The starting design was a 125-residue nanobody set against a bacterial anti-sigma factor antagonist, on a largely helical surface.

Target sequence: MDFKIEKSDGTARVVILESRIDVGNAERFKKILADCTKKGHYDVVVDLRNVEFMDSSGLGALVFGLREIKHRHGELKVSGLSKHVSSMFKVTRLDRIFKIV

Starting nanobody: QVQLVESGGGLVQAGGSLRLSCAASGRSIEFYNMGWFRQAPGKEREFVAAIIFVGGSTYYADSVKGRFTISRDNAKNTVYLQMNSLKPEDTAVYYCAASDEFGSSPYYPSGYNYWGQGTQVTVSS

Backbone model:
Amino acid sequence: MDFKIEKSDGTARVVILESRIDVGNAERFKKILADCTKKGHYDVVVDLRNVEFMDSSGLGALVFGLREIKHRHGELKVSGLSKHVSSMFKVTRLDRIFKIV
Amino acid sequence: QVQLVESGGGLVQAGGSLRLSCAASGRSIEFYNMGWFRQAPGKEREFVAAIIFVGGSTYYADSVKGRFTISRDNAKNTVYLQMNSLKPEDTAVYYCAASDEFGSSPYYPSGYNYWGQGTQVTVSS
Repeated sequence: MDFKIEKSDGTARVVILESRIDVGNAERFKKILADCTKKGHYDVVVDLRNVEFMDSSGLGALVFGLREIKHRHGELKVSGLSKHVSSMFKVTRLDRIFKIV
Repeated sequence: QVQLVESGGGLVQAGGSLRLSCAASGRSIEFYNMGWFRQAPGKEREFVAAIIFVGGSTYYADSVKGRFTISRDNAKNTVYLQMNSLKPEDTAVYYCAASDEFGSSPYYPSGYNYWGQGTQVTVSS
């Protein structure tokens, strides 16, 4: 899975460079998010600006990342939701769980 | 990752009440789906109740609707099963379960990754 980390003022922005997050890469996505806390990043923004498609596996990976970061008393936010991904958040009610910035 | 310990089981007369507790440790249950299952001797483990972390929706087996109530207290990291109007057929080992799988069905044991050791409930006539 292609990604980059942009650091600013104690925030780590994880920019996903893939157009899709699905069963094929969801486990790699989980590892990226879990590794953020191991590297001392407790204020994390997952930037989905390039992501055009996300299925239940991708959404489950985000919930996993939220649990890992919250367990270490951090915060996970999401940004750059495409129309499709935003719709998936709404139907699953994850828009009520995640802070969207 | 999450460890679950049930308590509150025991012997009770038919028509009585019990409150089961499921204390969780290692992880906050806030982002887990939680369920109760039971198993009587010689039978398969069956669904009793579940509470879903997104939206807090609750689900019950038809045999316990109106008698049992599942709830959770995130501050105490504990899930409860209030069992009222108990019947001899409610006699079983009761298990607490947790799921870290998004979108899994609440009704089947295969949808849950973490299990307690169980607490015996015995309802005498």

Numbering runs sequentially along each chain rather than by an antibody scheme. Every structure and effect described here was computed, not measured.

CDR1 lay over the target's helix from Leu66 to His71. The nanobody's Arg27 formed a salt bridge with Glu68 and rested on His71, its Phe31 covered Leu66, Arg67 and Lys70, and its Tyr32 leaned on Arg67. Phe31 and CDR3's Asp100 also had backbone hydrogen bonds with that arginine. From CDR2, Phe53 met the target's Val63, and Val54 its Arg93 and Ile97. CDR3's Phe102 sat against the target's Leu59, Gly60, Thr92 and Leu94.

## Mutant 1

Changing arginine 27 to lysine, phenylalanine 31 to isoleucine and valine 54 to isoleucine was predicted to reduce affinity sharply from the starting design, the first parent sequence. The model could not place the mutant reliably. The mutations kept charge or hydrophobicity but reshaped three contact residues at once, so none could be singled out.

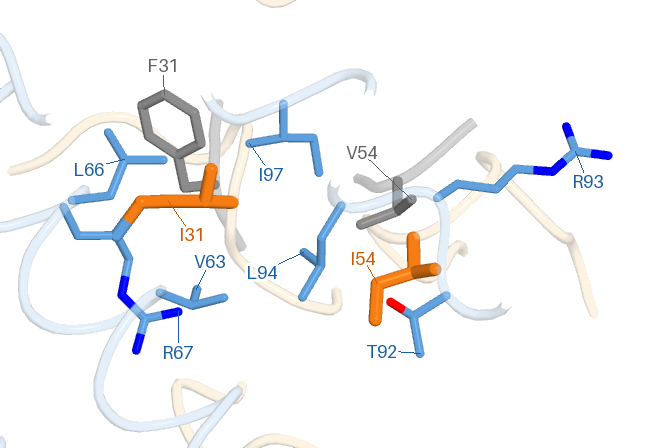
Phenylalanine 31 and valine 54 to isoleucine near the target's Leu66, Arg67, Arg93 and Ile97, with old side chains gray, new ones orange and target residues blue. Throughout, dashed lines are the polar contacts of just the one model drawn; some don't hold up in repeat predictions, and the text doesn't count them.

## Mutant 2

With phenylalanine 31 to leucine, isoleucine 52 to leucine and serine 105 to asparagine, the modelled complex was far tighter than the parent's. Leu31 kept the packing on the target's Leu66 and Arg67 and the backbone hydrogen bond, but left Lys70. The nanobody's Val54 lost the target's Ile97, and positions 52 and 105 made no lasting contact before or after. A less bulky residue at 31 may have suited the helix, though it was not tested alone. All three mutations were carried forward.

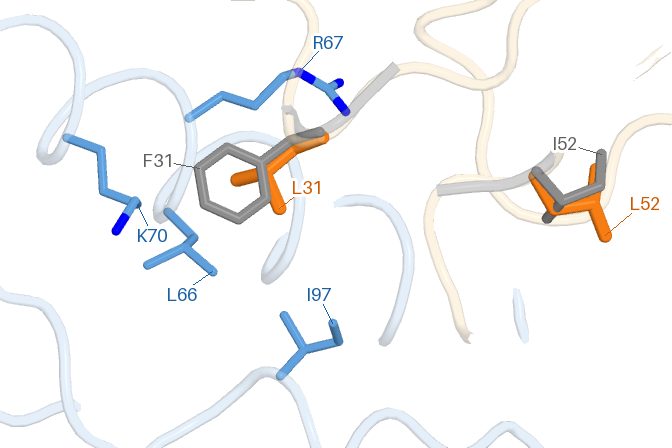
Phenylalanine 31 and isoleucine 52 to leucine, with the target's Leu66, Arg67, Lys70 and Ile97.

## Mutant 3

For leucine 31 to isoleucine, phenylalanine 53 to tryptophan and serine 57 to arginine, predicted binding showed a large loss against the new parent. No dependable pose emerged. Phe53 had been lying on the target's Val63 and Ile97, where tryptophan might be too large, and Ser57 had grazed its Arg93, which could repel another arginine.

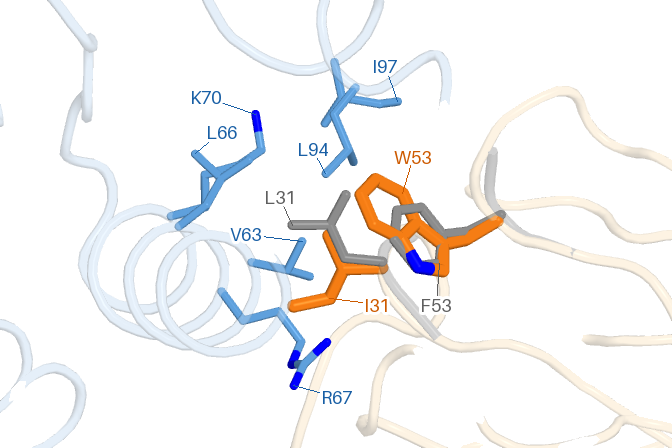
Leucine 31 to isoleucine and phenylalanine 53 to tryptophan, laid onto the parent's pose near the target's Val63, Leu66, Arg67 and Ile97.

## Mutant 4

Arginine 27 to asparagine with aspartate 100 to threonine was computed to be strongly affinity-reducing. Asn27 hydrogen-bonded to the backbone of the target's Arg67, giving up Glu68 and His71. Thr100 kept its backbone hydrogen bond and packed on Arg67, but lacked aspartate's complementary charge.

The nanobody's Gln1 and Gly26 picked up His71, while its Val54 moved from the target's Arg93 to Thr92. Its Phe53 lost Ile97 and its Phe102 lost Thr92. The rearranged contacts apparently could not replace the old ones.

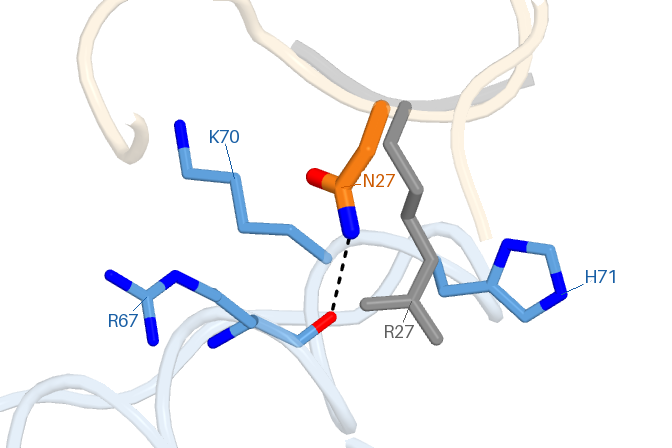
Arginine 27 to asparagine by the target's Arg67, Lys70 and His71, with the parent laid onto the new pose.

## Mutant 5

The mutant with serine 57 to threonine and serine 104 to alanine was predicted to bind more tightly than the parent. Thr57 in CDR2 only brushed the target's Arg93, as serine had, and position 104 in CDR3 still had no stable contact. The contacts did not explain the gain. Both mutations joined the parent sequence.

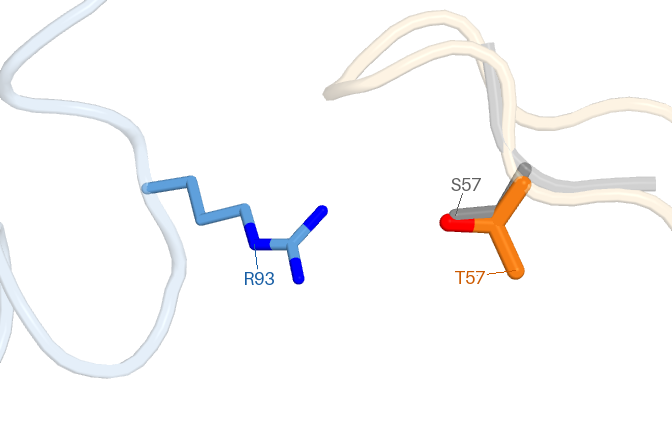
Serine 57 to threonine beside the target's Arg93.

## Mutant 6

Arginine 27 to asparagine, leucine 31 to serine and phenylalanine 53 to asparagine gave a steep loss in predicted binding. The pose was uncertain. Small polar groups had replaced the charge facing the target's Glu68 and the hydrophobic cover over its Leu66, Val63 and Ile97, probably leaving too little to hold on with.

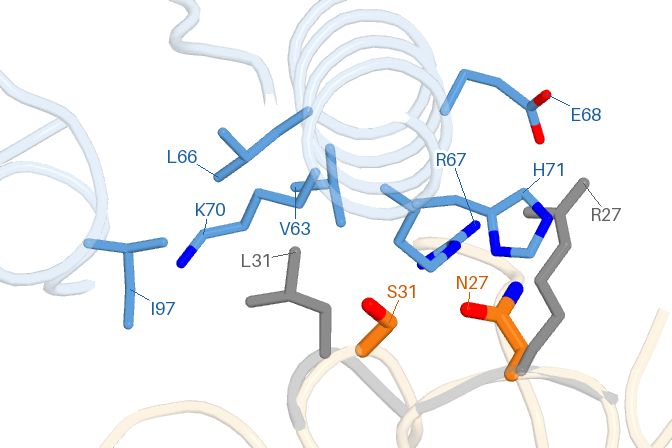
Leucine 31 to serine and arginine 27 to asparagine, laid onto the parent's pose by the target's Leu66, Arg67, Glu68 and His71.

## Mutant 7

Leucine 31 to phenylalanine with tyrosine 32 to arginine was predicted to lower affinity. Phe31 added the target's Lys70 and Ile97 to leucine's contacts, but the parent's salt bridge from nanobody Glu30 to Lys70 disappeared. Arg32 still packed on the target's Arg67, now bringing like charges together. Either the repulsion or the broken bridge could have been responsible.

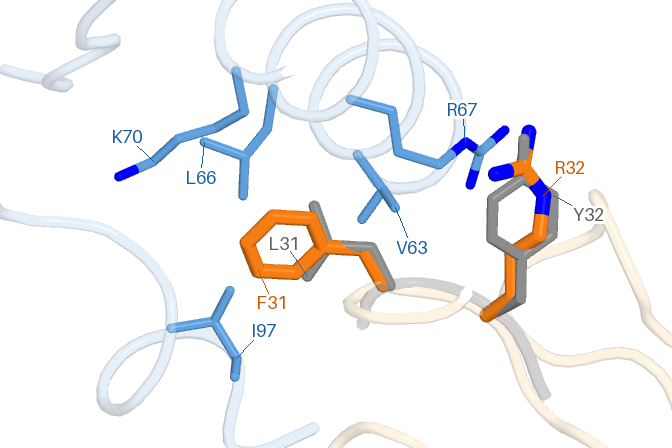
Leucine 31 to phenylalanine and tyrosine 32 to arginine near the target's Leu66, Arg67, Lys70 and Ile97.

## Mutant 8

With leucine 31 to glycine, valine 54 to isoleucine and threonine 57 to alanine, the complex was expected to be much weaker than the parent's. The nanobody found no trustworthy placement. Glycine removed the side chain covering the target's Leu66 and Arg67 and could loosen CDR1, a likelier cause than the two modest changes near the target's Arg93.

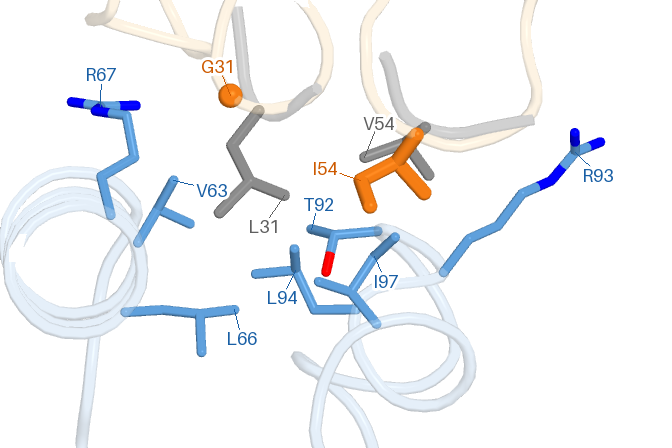
Valine 54 to isoleucine and leucine 31 to glycine, laid onto the parent's pose near the target's Leu66, Arg67 and Arg93.

## Mutant 9

For glycine 26 to lysine, arginine 27 to tryptophan and tyrosine 32 to phenylalanine, predicted binding was about level with the parent. Trp27 gave up the salt bridge but lay across the target's Arg67, Glu68 and His71, so broad packing may have stood in for charge. Phe32 stayed on Arg67 without the hydroxyl, and Lys26, like glycine, scarcely reached His71. The parent was retained.

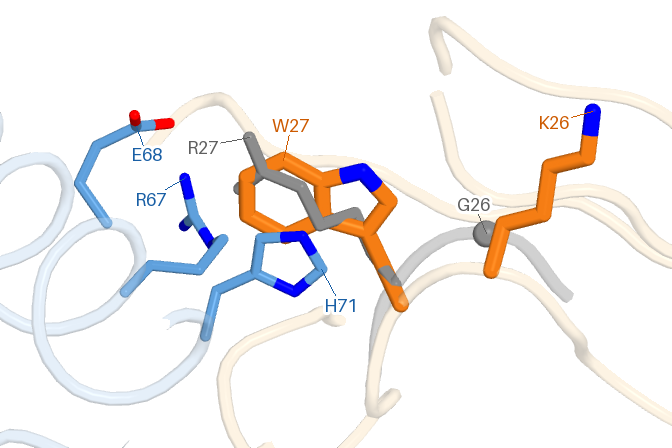
Arginine 27 to tryptophan and glycine 26 to lysine by the target's Arg67, Glu68 and His71.

## Mutant 10

Arginine 27 to lysine with tyrosine 32 to phenylalanine cut the computed affinity heavily. Lys27 preserved the salt bridge to the target's Glu68 but lost His71. Phe32 remained on the target's Arg67, and the nanobody's Thr57 gained a hydrogen bond to Arg93.

Since Phe32 had been tolerated in the previous mutant, suspicion fell on lysine. Arginine and tryptophan both offer a flat group to lay against histidine, which lysine lacks.

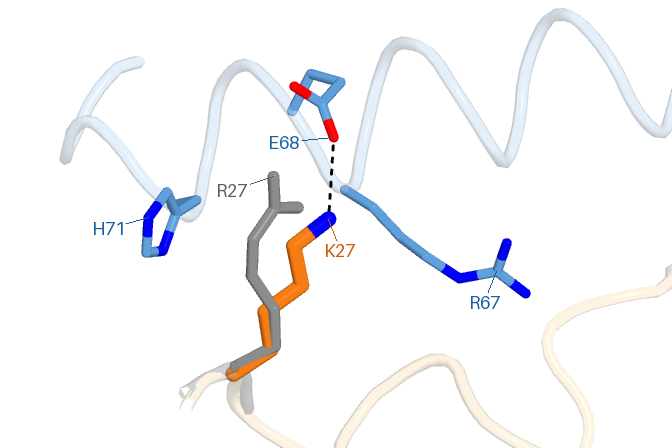
Arginine 27 to lysine beside the target's Arg67, Glu68 and His71.

## Mutant 11

The complex carrying arginine 27 to glutamine and glutamate 30 to lysine was modelled as far less tight than the parent's. Its pose could not be trusted. The pair removed the nanobody's charged partners for the target's Glu68 and Lys70, and the new lysine would probably repel Lys70.

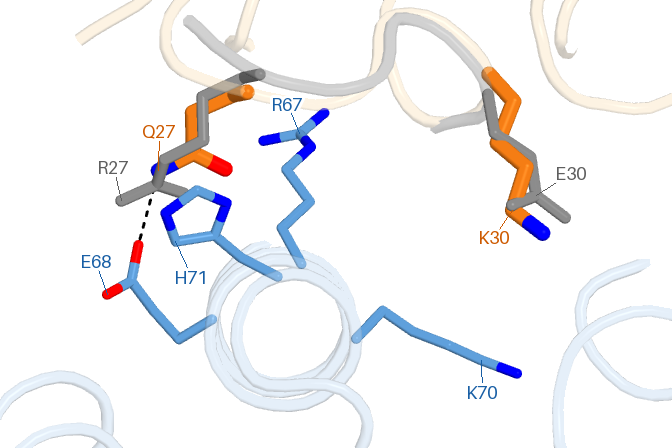
Arginine 27 to glutamine and glutamate 30 to lysine near the target's Glu68, Lys70 and His71.

## Mutant 12

Phenylalanine 53 to methionine with aspartate 100 to glutamine produced a large loss in predicted binding. Where the ring had packed on the target's Val63 and Ile97, Met53 only skimmed Val63 and Arg67. Gln100 kept the backbone hydrogen bond to Arg67 but carried no charge. Poorer packing and weaker electrostatic attraction may both have contributed.

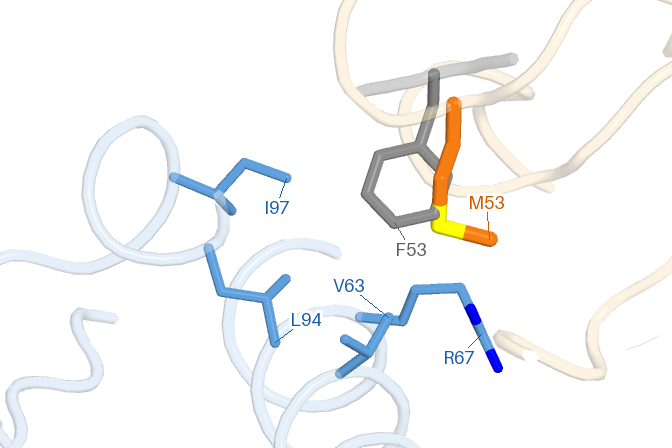
Phenylalanine 53 to methionine near the target's Val63, Arg67, Leu94 and Ile97.

## Mutant 13

Arginine 27 to aspartate, phenylalanine 53 to tyrosine and aspartate 100 to tyrosine were together predicted to be severely affinity-reducing. With no convincing pose, the reasons are conjectural. The mutations would set an acid near the target's Glu68, bring a hydroxyl to its hydrophobic Val63 and Ile97, and remove the acid beside its Arg67.

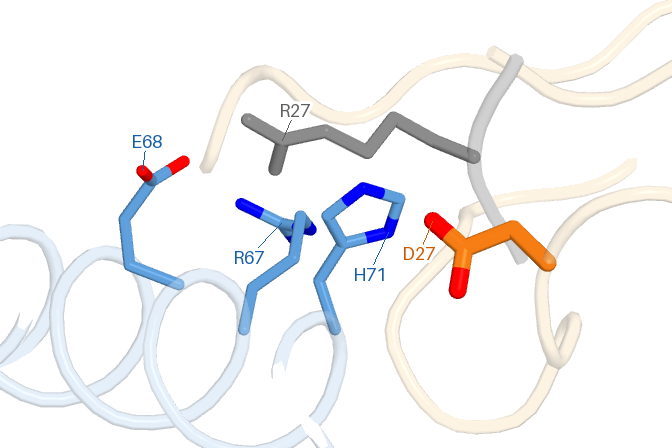
Arginine 27 to aspartate by the target's Arg67, Glu68 and His71.

## Mutant 14

With valine 54 to isoleucine and phenylalanine 102 to leucine, the mutant was expected to bind less tightly than the parent. Ile54 extended from the target's Arg93 onto Leu94 and Ile97. Leu102 kept the target's Leu59 and Gly60 but lost Thr92 and Leu94, and the nanobody's Phe53 came off Val63. Leucine seemed too small to span the patch as the ring had, although Ile54 may have shared the blame.

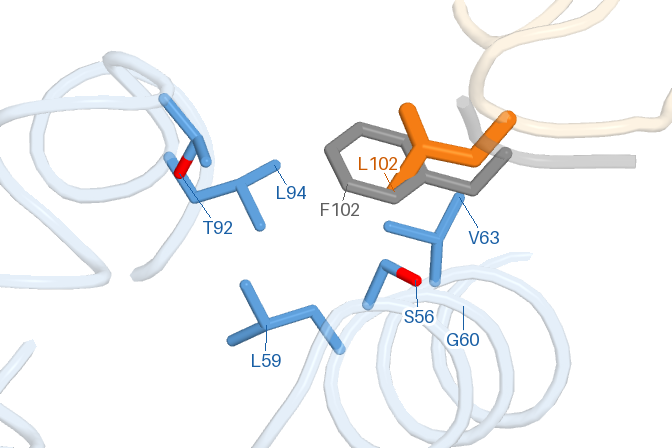
Phenylalanine 102 to leucine among the target's Leu59, Gly60, Thr92 and Leu94.

## Mutant 15

For leucine 31 to phenylalanine, tyrosine 32 to glutamine and aspartate 100 to lysine, modelled binding fell far below the parent's. No clear binding mode was found. All three positions had touched the target's Arg67, and taking away the ring at 32 while reversing the charge at 100 plausibly spoiled its surroundings.

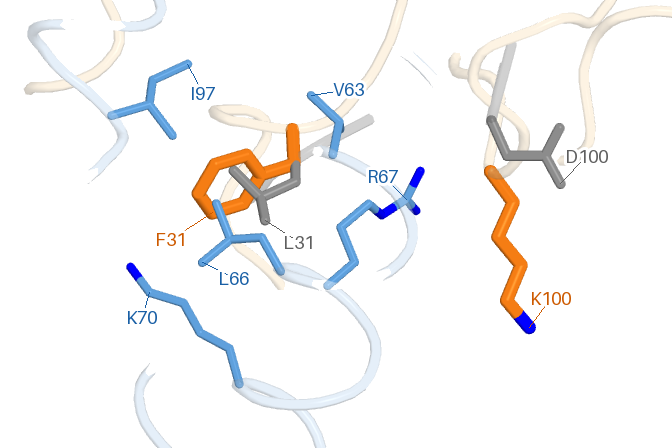
Leucine 31 to phenylalanine and aspartate 100 to lysine near the target's Leu66, Arg67 and Lys70.

## Mutant 16

Leucine 31 to phenylalanine, glycine 103 to serine and tyrosine 107 to glutamate were computed to reduce affinity. In CDR3, Ser103 newly brushed the target's Ser56, while position 107 still had no persistent contact. The nanobody's Val54 gained the target's Ile97.

Phe31 again reached the target's Lys70 and Ile97, and again the nanobody's Glu30 lost its salt bridge to Lys70. The repetition suggested that the ring competed with that bridge.

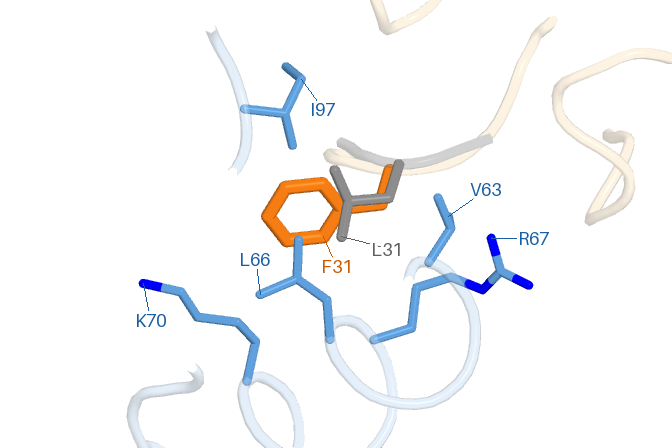
Leucine 31 to phenylalanine near the target's Leu66, Arg67, Lys70 and Ile97.

## What the target favored

Mutant 5 was the best design, with a confidently modelled interface and far stronger predicted binding than the start. It carried Leu31, Leu52, Thr57, Ala104 and Asn105.

Final nanobody: QVQLVESGGGLVQAGGSLRLSCAASGRSIELYNMGWFRQAPGKEREFVAAILFVGGTTYYADSVKGRFTISRDNAKNTVYLQMNSLKPEDTAVYYCAASDEFGANPYYPSGYNYWGQGTQVTVSS

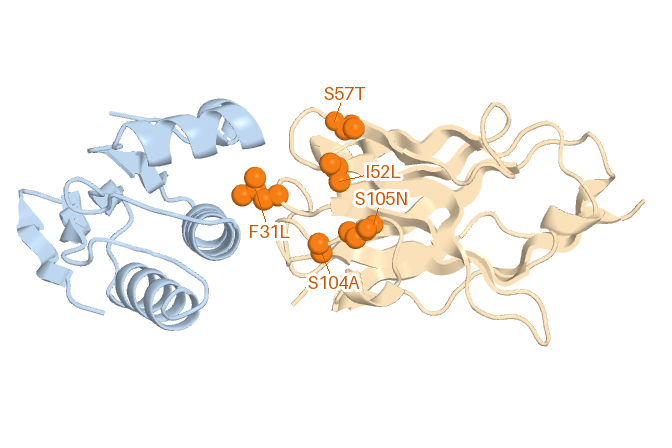
The final complex, with the target pale blue, the nanobody pale orange and side chains that differ from the start as orange spheres.

Mutations always came in groups, so individual preferences remain inferences. Around the target's Arg67, the predictions favored leucine at nanobody position 31, an aromatic ring at 32 and aspartate at 100. They favored glutamate at 30 to pair with the target's Lys70, and a large, flat-ended residue at 27 to meet Glu68 and His71, either arginine or possibly tryptophan.

On the hydrophobic surface, they favored phenylalanine at 53 over the target's Val63 and Ile97, and at 102 across its Leu59, Gly60, Thr92 and Leu94, with valine at 54 beside Arg93.

They argued against like charges facing the target's Arg67, Glu68 or Lys70, against lysine or small polar residues at nanobody position 27, against moving away from leucine at 31, and against replacing either phenylalanine.